Biochemist: The target is an ABM domain-containing protein from Alphaproteobacteria: MKKLSIIRFKPKPEHYGEFVKSLKHFISLPDRKGIVDSFIMTKDEEVFSIVVRHADQLESDSKQGVEYLNTVRHMLQEYNEIDRHTIPLTGDLVE

The starting binder is an antibody Fv: VH: QVQLQESGPGLVKPSETLSLTCTVSGYSTPSDAHQNWIRQPFGKGLEWMGYIYLSGSTGFNPSLKNRVTISRDTSKNQFSLKLSSVTAADTAVYYCARSNADDSGFYWGQGTTVTVSS VL: DIQMTQSPSSLSASVGDRVTITCRASQDIQRNLNWYQQKPGKAPKLLIYYTDYLASGVPSRFSGSGSGTDYTFTISSLQPEDIATYFCQQALDPPETFGGGTKLEIK

Predicted complex (target, then binder):
Amino acid sequence: MKKLSIIRFKPKPEHYGEFVKSLKHFISLPDRKGIVDSFIMTKDEEVFSIVVRHADQLESDSKQGVEYLNTVRHMLQEYNEIDRHTIPLTGDLVE
Amino acid sequence: QVQLQESGPGLVKPSETLSLTCTVSGYSTPSDAHQNWIRQPFGKGLEWMGYIYLSGSTGFNPSLKNRVTISRDTSKNQFSLKLSSVTAADTAVYYCARSNADDSGFYWGQGTTVTVSS
Amino acid sequence: DIQMTQSPSSLSASVGDRVTITCRASQDIQRNLNWYQQKPGKAPKLLIYYTDYLASGVPSRFSGSGSGTDYTFTISSLQPEDIATYFCQQALDPPETFGGGTKLEIK
């Protein structure tokens, strides 16, 4: 079974381009198991990482994602008091 | 803003099952999270009990010796704790808590006191 | 399981003092370390995540540092409202574990 995740980021304006480049590099890394497809979308001030993964790889790949996030938090704005630097949403892929 | 509210009996008899529910409300943007139970015996430290994830997968503290069950009812925005075979040592404040995917930090409910006594 | 050893267990200081609390993990936790404040009768509140990031709305007198197994929480100038118990928490691997807590009092 496949899952689709949409992970939202809000880069600081002065780091926007640098962040997008960093994210492109991260999604191209060959050691991310279980990735079926990956896309980046921009809209207004936000950047969206869209990833399709096998369900049994979701937790392990999400851990790799957090490890990456920890290297780029200085480029990001916080969303609110509950969410920090990301708003992730995951659901079932309908094919 | 997100609110987590614990509910359930404040008094449970020894050897019975402690059962609590956490109701999650007020969240305007859907977001992935682990739903956790954490307890604090009076005057003591915090003990993580377990979580349930959006996939339905669960994880539990081995120190609780398989006495813990965590389940969710997504139609009611609720998740539940069952702790079996309780003793006086299980008397504590019980918190439900949300942890987001990005830092595993906890956002806590208000807590509810459960006393195990005859 | 990753054990967290927090010290001191209690601390008394004057308003304006610099306060330092330490946590040691039983293995490398790769900076996955959070700090909480718990006021009497209240649930813990996240102050610092991933070693040194302040949670939203947390005053700048609070800070964190460390790496590997050794982590430090600092209040640069103690205020009366900082009376609380402070906990560290490792966030690397389940079971999530907490330090034993440090009860902070004002002289």
């Amino acid at each position: 079974m496949k899952k689709l995740s949409i992970i939202r980021f809000k880069p600081k304006p002065e780091h926007y381009g640098e962040f997008v480049k960093s994210l492109k590099h991260f999604i191209s890394l060959p050691d991310r198991k279980g990735i079926v497809d990956s896309f980046i979308m921009t809209k207004d001030e936000e950047v969206f990482s869209i990833v399709v993964r096998h369900a049994d790889q979701l937790e392990s790949d999400s851990k790799q994602g957090v490890e990456y996030l920890n290297t780029v938090r200085h480029m990001l704005q916080e969303y609110n008091e509950i969410d920090r630097h990301t708003i992730p949403l995951t659901g079932d892929l309908v094919e | 803003q997100v609110q987590l509210q614990e509910s359930g009996p404040g008094l449970v008899k020894p050897s019975e099952t402690l059962s609590l529910t956490c109701t999650v409300s007020g969240y305007s943007t859907p977001s992935d999270a682990h739903q956790n139970w954490i307890r604090q015996p009076f005057g003591k430290g915090l003990e993580w009990m377990g979580y349930i994830y959006l996939s339905g997968s669960t994880g539990f503290n081995p120190s609780l010796k398989n006495r813990v069950t965590i389940s969710r009812d997504t139609s009611k925005n609720q998740f539940s704790l069952k702790l079996s075979s309780v003793t006086a040592a299980d008397t504590a404040v019980y918190y439900c808590a949300r942890s987001n995917a990005d830092d595993s930090g906890f956002y806590w409910g208000q807590g509810t006191t459960v006393t195990v006594s005859s | 399981d990753i054990q967290m050893t927090q010290s001191p267990s209690s601390l008394s200081a004057s308003v304006g003092d610099r306060v330092t609390i330490t946590c040691r993990a039983s293995q490398d936790i790769q900076r996955n370390l959070n700090w909480y404040q718990q006021k009497p009768g209240k649930a813990p509140k996240l102050l610092i995540y991933y070693t040194d990031y302040l949670a939203s709305g947390v005053p700048s007198r609070f800070s964190g540092s460390g790496s590997g197994t050794d982590y430090t929480f600092t209040i640069s100038s103690l205020q009366p409202e900082d009376i609380a118990t402070y906990f560290c928490q490792q966030a690397l691997d389940p079971p999530e574990t907490f330090g034993g807590g440090t009860k902070l009092e004002i002289k």

Where do they meet?

Structural biologist: The site spans the target's helical residues from Leu58 to His74, a loop from Glu78 to Thr86, and the strand through Thr90. HC and LC denote the binder's heavy and light chains, each numbered sequentially; unlabelled residues are the target's. Every structure and effect here is predicted, not measured.

Biochemist: In the first step, how does HC serine 31 to arginine affect binding?

Structural biologist: Negligibly, the predictions suggest. This CDR-H1 serine hydrogen-bonds to Asp83. Arginine makes a salt bridge there and rests against Ile87, to no evident benefit. The starting sequence remains the working design.

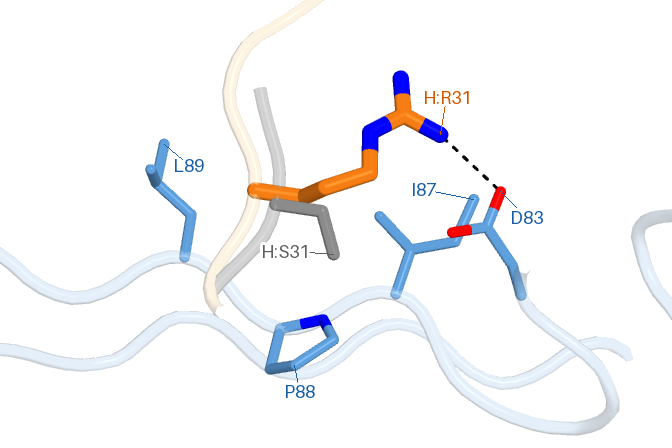
HC serine 31 to arginine near Asp83 and Ile87, with the old side chain gray, the new orange and target residues blue. In every panel, a dashed line is a polar contact in that particular model; the description keeps to bonds found in a majority of the models.

Biochemist: Could HC serine 31 to asparagine, HC leucine 54 to serine and LC aspartate 93 to arginine boost affinity?

Structural biologist: No, predicted binding falls. HC Asn31 keeps the bond to Asp83, but HC 54 loses its packing against Thr90 and LC 93 its salt bridge to Lys63. Either loss could matter.

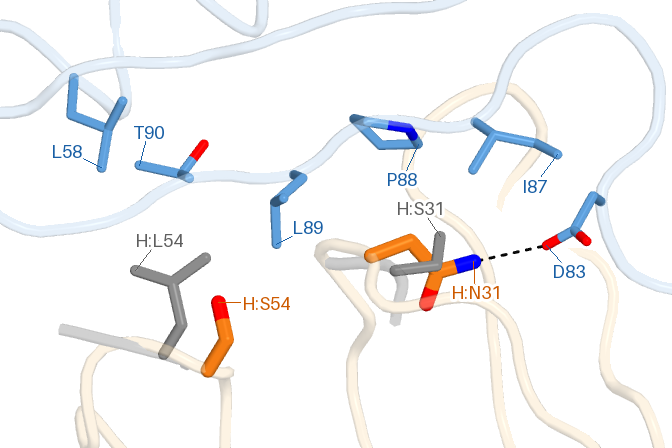
HC serine 31 to asparagine and HC leucine 54 to serine, with Asp83, Pro88 and Thr90.

Biochemist: Does LC tyrosine 49 to glutamate strengthen or weaken the complex?

Structural biologist: It is predicted to weaken it greatly. This framework tyrosine lies against Arg73, Arg84 and His85 and hydrogen-bonds to Glu78. Glutamate might seem suited to those arginines, but it lacks the ring, and no reliable binding pose emerges.

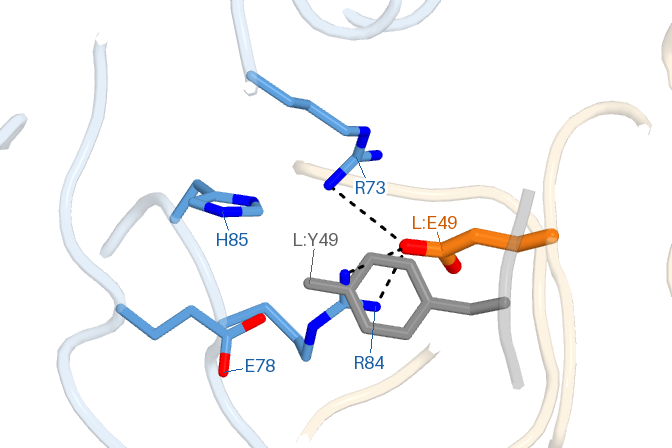
LC tyrosine 49 to glutamate, with Arg73, Glu78, Arg84 and His85.

Biochemist: What is the impact of HC asparagine 100 to tyrosine, LC tyrosine 49 to lysine and LC serine 56 to lysine?

Structural biologist: Strongly negative in the prediction, again without a trustworthy pose. The changes remove that ring and the asparagine that bonds to Ile82's backbone; LC Ser56 only grazed Glu78 and Glu81. Their effects can't be separated.

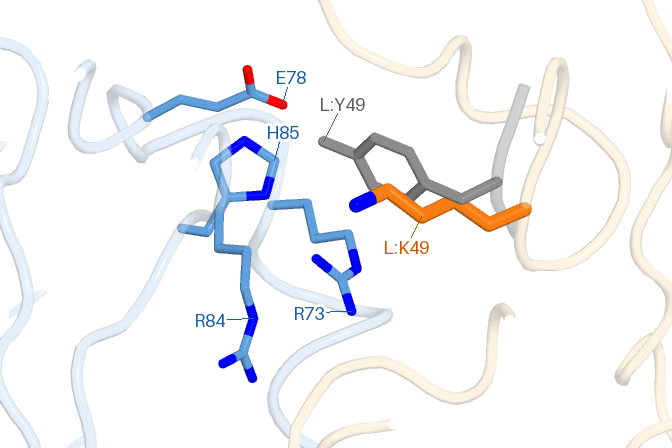
LC tyrosine 49 to lysine, with Arg73, Glu78, Arg84 and His85.

Biochemist: Could LC serine 56 to arginine improve binding?

Structural biologist: No, predicted binding stays about level. Arginine reaches from CDR-L2 to hydrogen-bond with Tyr79's backbone, but this peripheral contact apparently adds little.

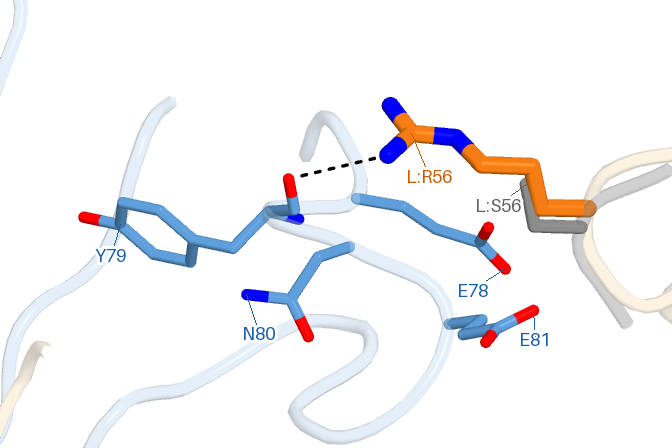
LC serine 56 to arginine beside Glu78, Tyr79 and Glu81.

Biochemist: Do HC tyrosine 51 to phenylalanine, LC tyrosine 53 to histidine and LC leucine 54 to valine tighten or loosen the complex?

Structural biologist: They are expected to loosen it. HC 51 loses a faint contact with Glu59, and LC Val54 skims Glu78 as leucine did. LC His53 keeps Arg73 but gives up His85, so the smaller ring may contribute.

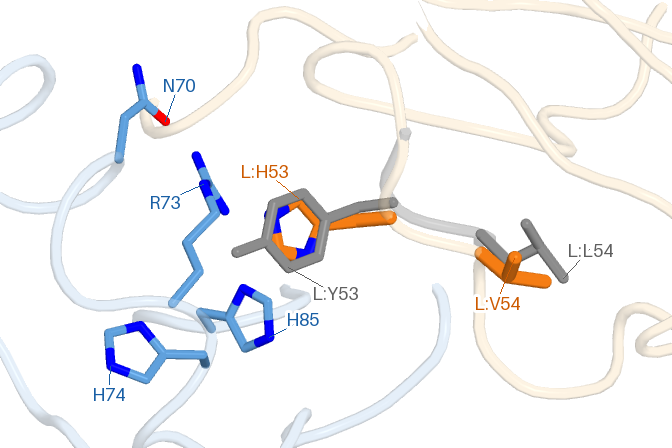
LC tyrosine 53 to histidine and LC leucine 54 to valine, with Arg73 and His85.

Biochemist: How would you describe the effect of HC serine 57 to leucine?

Structural biologist: Negative, by prediction. The serine hydrogen-bonds to Glu59, whereas leucine can only lean against it, probably a poor exchange while that bond is available.

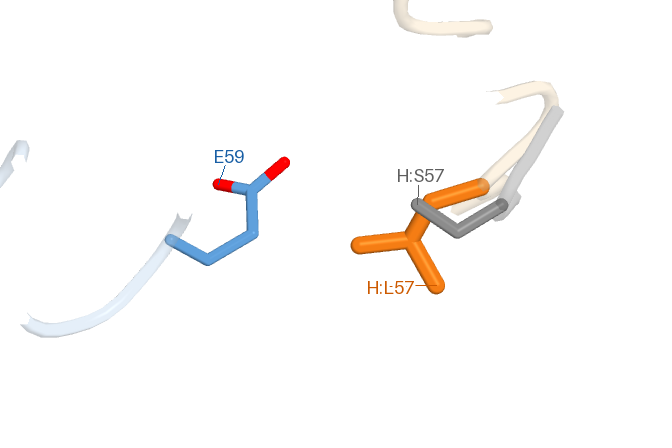
HC serine 57 to leucine beside Glu59.

Biochemist: Could LC tyrosine 49 to arginine raise affinity?

Structural biologist: No, predicted affinity drops sharply, and the pose becomes uncertain. Arginine could in principle pair with Glu78, yet both charges now fare badly here, suggesting that the ring's packing is what counts.

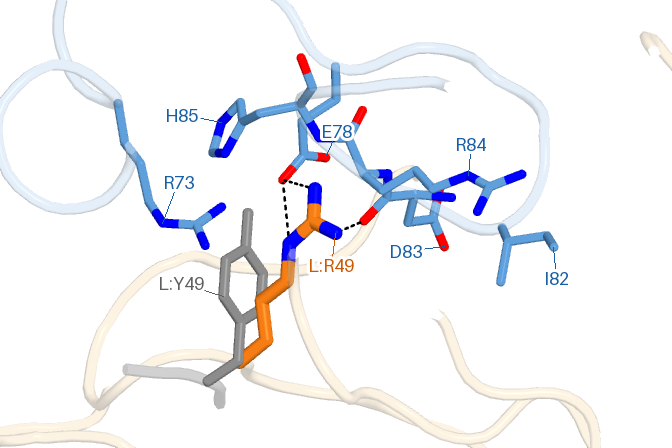
LC tyrosine 49 to arginine, with Arg73, Glu78, Arg84 and His85.

Biochemist: Does HC serine 55 to glutamate strengthen or weaken binding?

Structural biologist: It strengthens predicted binding and enters the working design. This CDR-H2 serine had no stable contact, while glutamate forms a salt bridge with Lys3. That seems to outweigh the nearby negative charge of Asp92 and the loss of hydrogen bonds from HC Ser31 to Asp83 and HC Ser57 to Glu59.

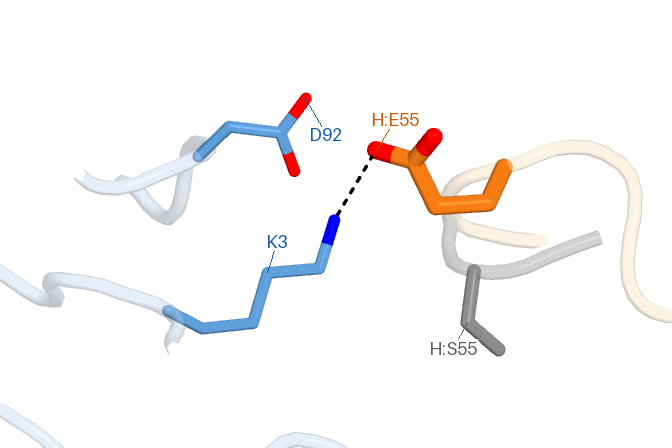
HC serine 55 to glutamate, with Lys3 and Asp92.

Biochemist: What follows from HC aspartate 32 to tryptophan, HC aspartate 103 to glutamine and LC tyrosine 49 to leucine?

Structural biologist: A large predicted loss, with no dependable pose. HC Asp32 held the strand from Pro88 to Thr90 through packing and hydrogen bonds, and HC Asp103 paired with Arg84. With the tyrosine also gone, no single change can be blamed.

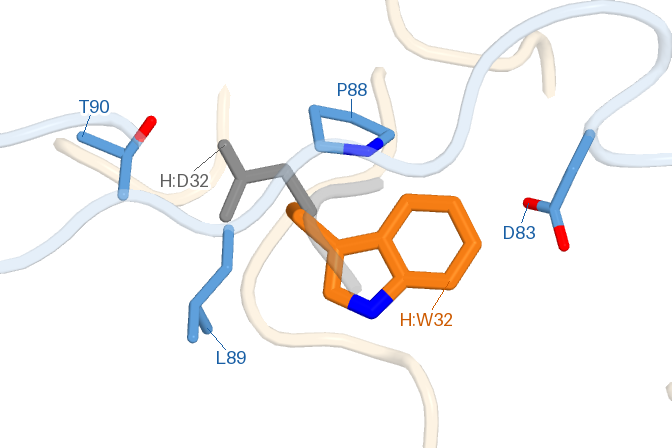
HC aspartate 32 to tryptophan, with Pro88, Leu89 and Thr90.

Biochemist: Could LC tyrosine 49 to asparagine boost binding?

Structural biologist: No, modelled binding is much weaker. Asparagine merely brushes Val66, Asn70 and Arg84, and HC Asp32 loses contacts with Thr90. A small polar side chain apparently cannot replace the ring either.

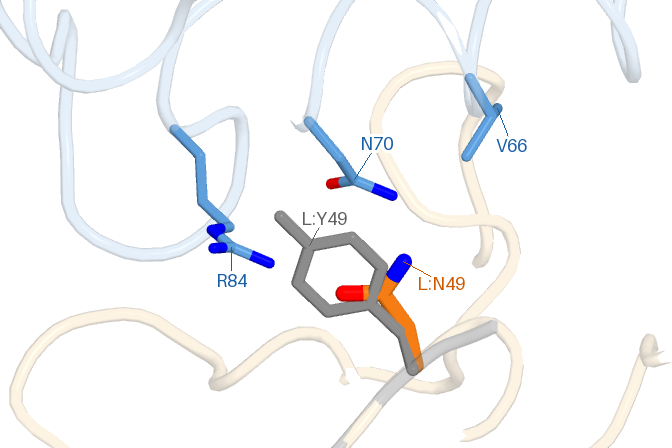
LC tyrosine 49 to asparagine, with the old binder overlaid on the new pose near Val66, Asn70 and Arg84.

Biochemist: Do HC glutamate 55 to alanine, HC aspartate 102 to glycine and LC leucine 54 to alanine strengthen or weaken the complex?

Structural biologist: They are computed to weaken it. The Lys3 bridge disappears, and glycine at HC 102 in CDR-H3 forfeits a salt bridge to Arg73 and hydrogen bonds to His85 and Thr86. HC Asp103 picks up Arg73, perhaps cushioning the loss. LC 54 still only grazes Glu78.

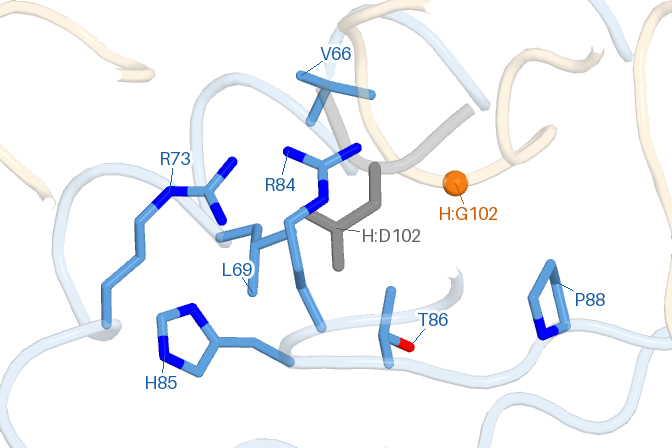
HC aspartate 102 to glycine, with Leu69, Arg73, His85 and Thr86.

Biochemist: What is the impact of HC serine 57 to isoleucine, HC alanine 101 to tryptophan and LC alanine 55 to leucine?

Structural biologist: Positive in the prediction, and all three join the working design. The alanines scarcely reached the target. Now HC Trp101 packs against Ser62 and Pro88, and LC Leu55 against Glu81 and Arg84, plausibly filling spare room. HC Ile57 just brushes Leu58 and Glu59, but unlike the earlier leucine, it replaces a serine that has already lost its hydrogen bond. The credit can't be divided.

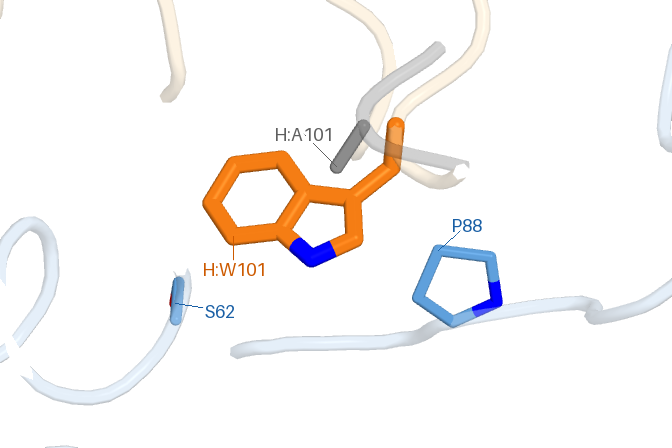
HC alanine 101 to tryptophan, with Ser62 and Pro88.

Biochemist: Could HC serine 31 to tryptophan increase affinity?

Structural biologist: Yes, predicted affinity rises, and the working design takes it on. The contacts don't explain why: neither residue steadily touches the target here, and the salt bridge from HC Asp102 to Arg73 is lost.

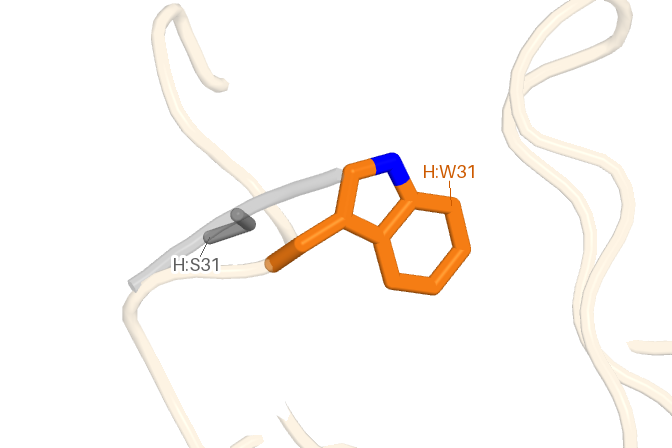
HC serine 31 to tryptophan, with no target residue close enough to draw.

Biochemist: Does HC asparagine 100 to threonine tighten or loosen binding?

Structural biologist: It loosens it in the model. Both pack against Arg84, but only asparagine hydrogen-bonds to the backbone of Ile82 and Asp83, probably because its amide reaches farther. HC Asp102 regains its Arg73 bridge, evidently without compensating.

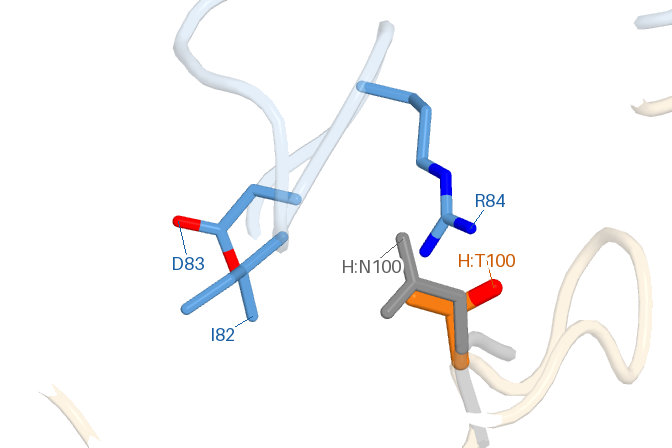
HC asparagine 100 to threonine, with Ile82, Asp83 and Arg84.

Biochemist: How do HC aspartate 103 to tyrosine, HC tyrosine 107 to phenylalanine and LC tyrosine 49 to arginine affect binding?

Structural biologist: Very unfavorably, by prediction. HC Phe107 keeps the packing on Ile82, but HC 103 loses its bridge to Arg84. LC Arg49 trades Glu78 and His85 for a bond to Glu81's backbone and sits near the like-charged Arg84. That arginine also fared badly alone.

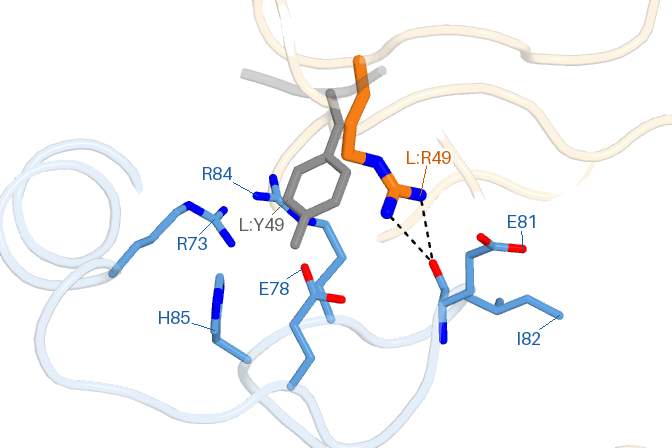
LC tyrosine 49 to arginine, with Glu78, Glu81, Arg84 and His85.

Biochemist: Could HC aspartate 102 to tyrosine, HC aspartate 103 to tyrosine and LC tyrosine 50 to tryptophan boost binding?

Structural biologist: No, predicted binding falls steeply. The new tyrosines pack widely, but HC 102 loses its hydrogen bonds to Thr86, HC 103 its bridge to Arg84, and HC Asn100 its backbone bonds. LC Trp50 keeps Asn70 but not Arg73. Bulk seems a poor substitute for these polar pairings.

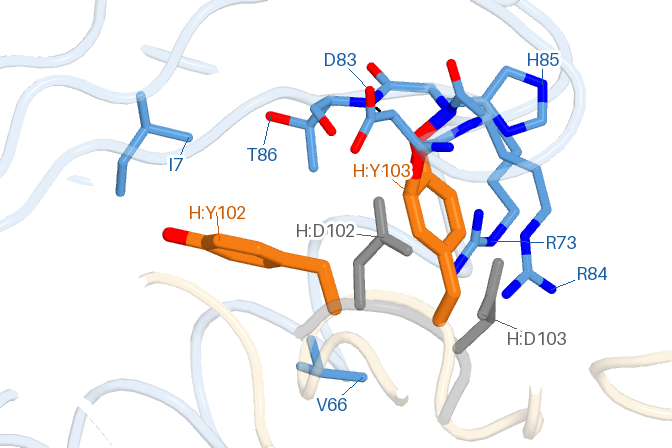
HC aspartates 102 and 103 to tyrosine, with Val66, Arg73, Arg84 and Thr86.

Biochemist: Which design comes out best overall?

Structural biologist: The one carrying HC Trp31, HC Glu55, HC Ile57, HC Trp101 and LC Leu55. It is predicted to bind far better than the start, with a confidently modelled interface: VH: QVQLQESGPGLVKPSETLSLTCTVSGYSTPWDAHQNWIRQPFGKGLEWMGYIYLEGITGFNPSLKNRVTISRDTSKNQFSLKLSSVTAADTAVYYCARSNWDDSGFYWGQGTTVTVSS VL: DIQMTQSPSSLSASVGDRVTITCRASQDIQRNLNWYQQKPGKAPKLLIYYTDYLLSGVPSRFSGSGSGTDYTFTISSLQPEDIATYFCQQALDPPETFGGGTKLEIK

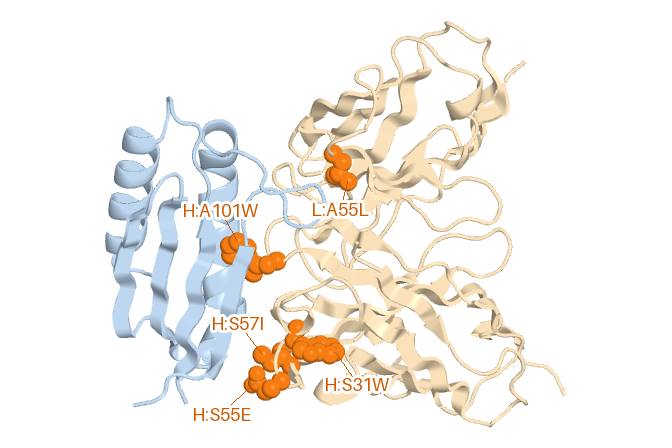
The whole final complex, with the target pale blue, the binder pale orange and changed side chains as orange spheres.

Biochemist: So what does this target want from a binder?

Structural biologist: Above all, the predictions favor tyrosine at LC 49, against Arg84 and His85 and bonded to Glu78. They favor HC Asn100 for the backbone of Ile82 and Asp83, and an acid at HC 55 for Lys3. Tryptophan at HC 31 helps for reasons unclear.

With less direct evidence, they favor aspartates at HC 32 for Thr90, HC 102 for Thr86 and HC 103 for Arg84, and a large ring at HC 101 against Ile7, Ser62, Val66 and Thr86. HC Arg98 pairing with Asp83, LC Asp93 with Lys63, and LC Tyr50 and LC Tyr53 against Arg73 also support the modelled interface.

They argue against charged or small side chains at LC 49, shortening HC Asn100, and trading the CDR-H3 aspartates for aromatic bulk.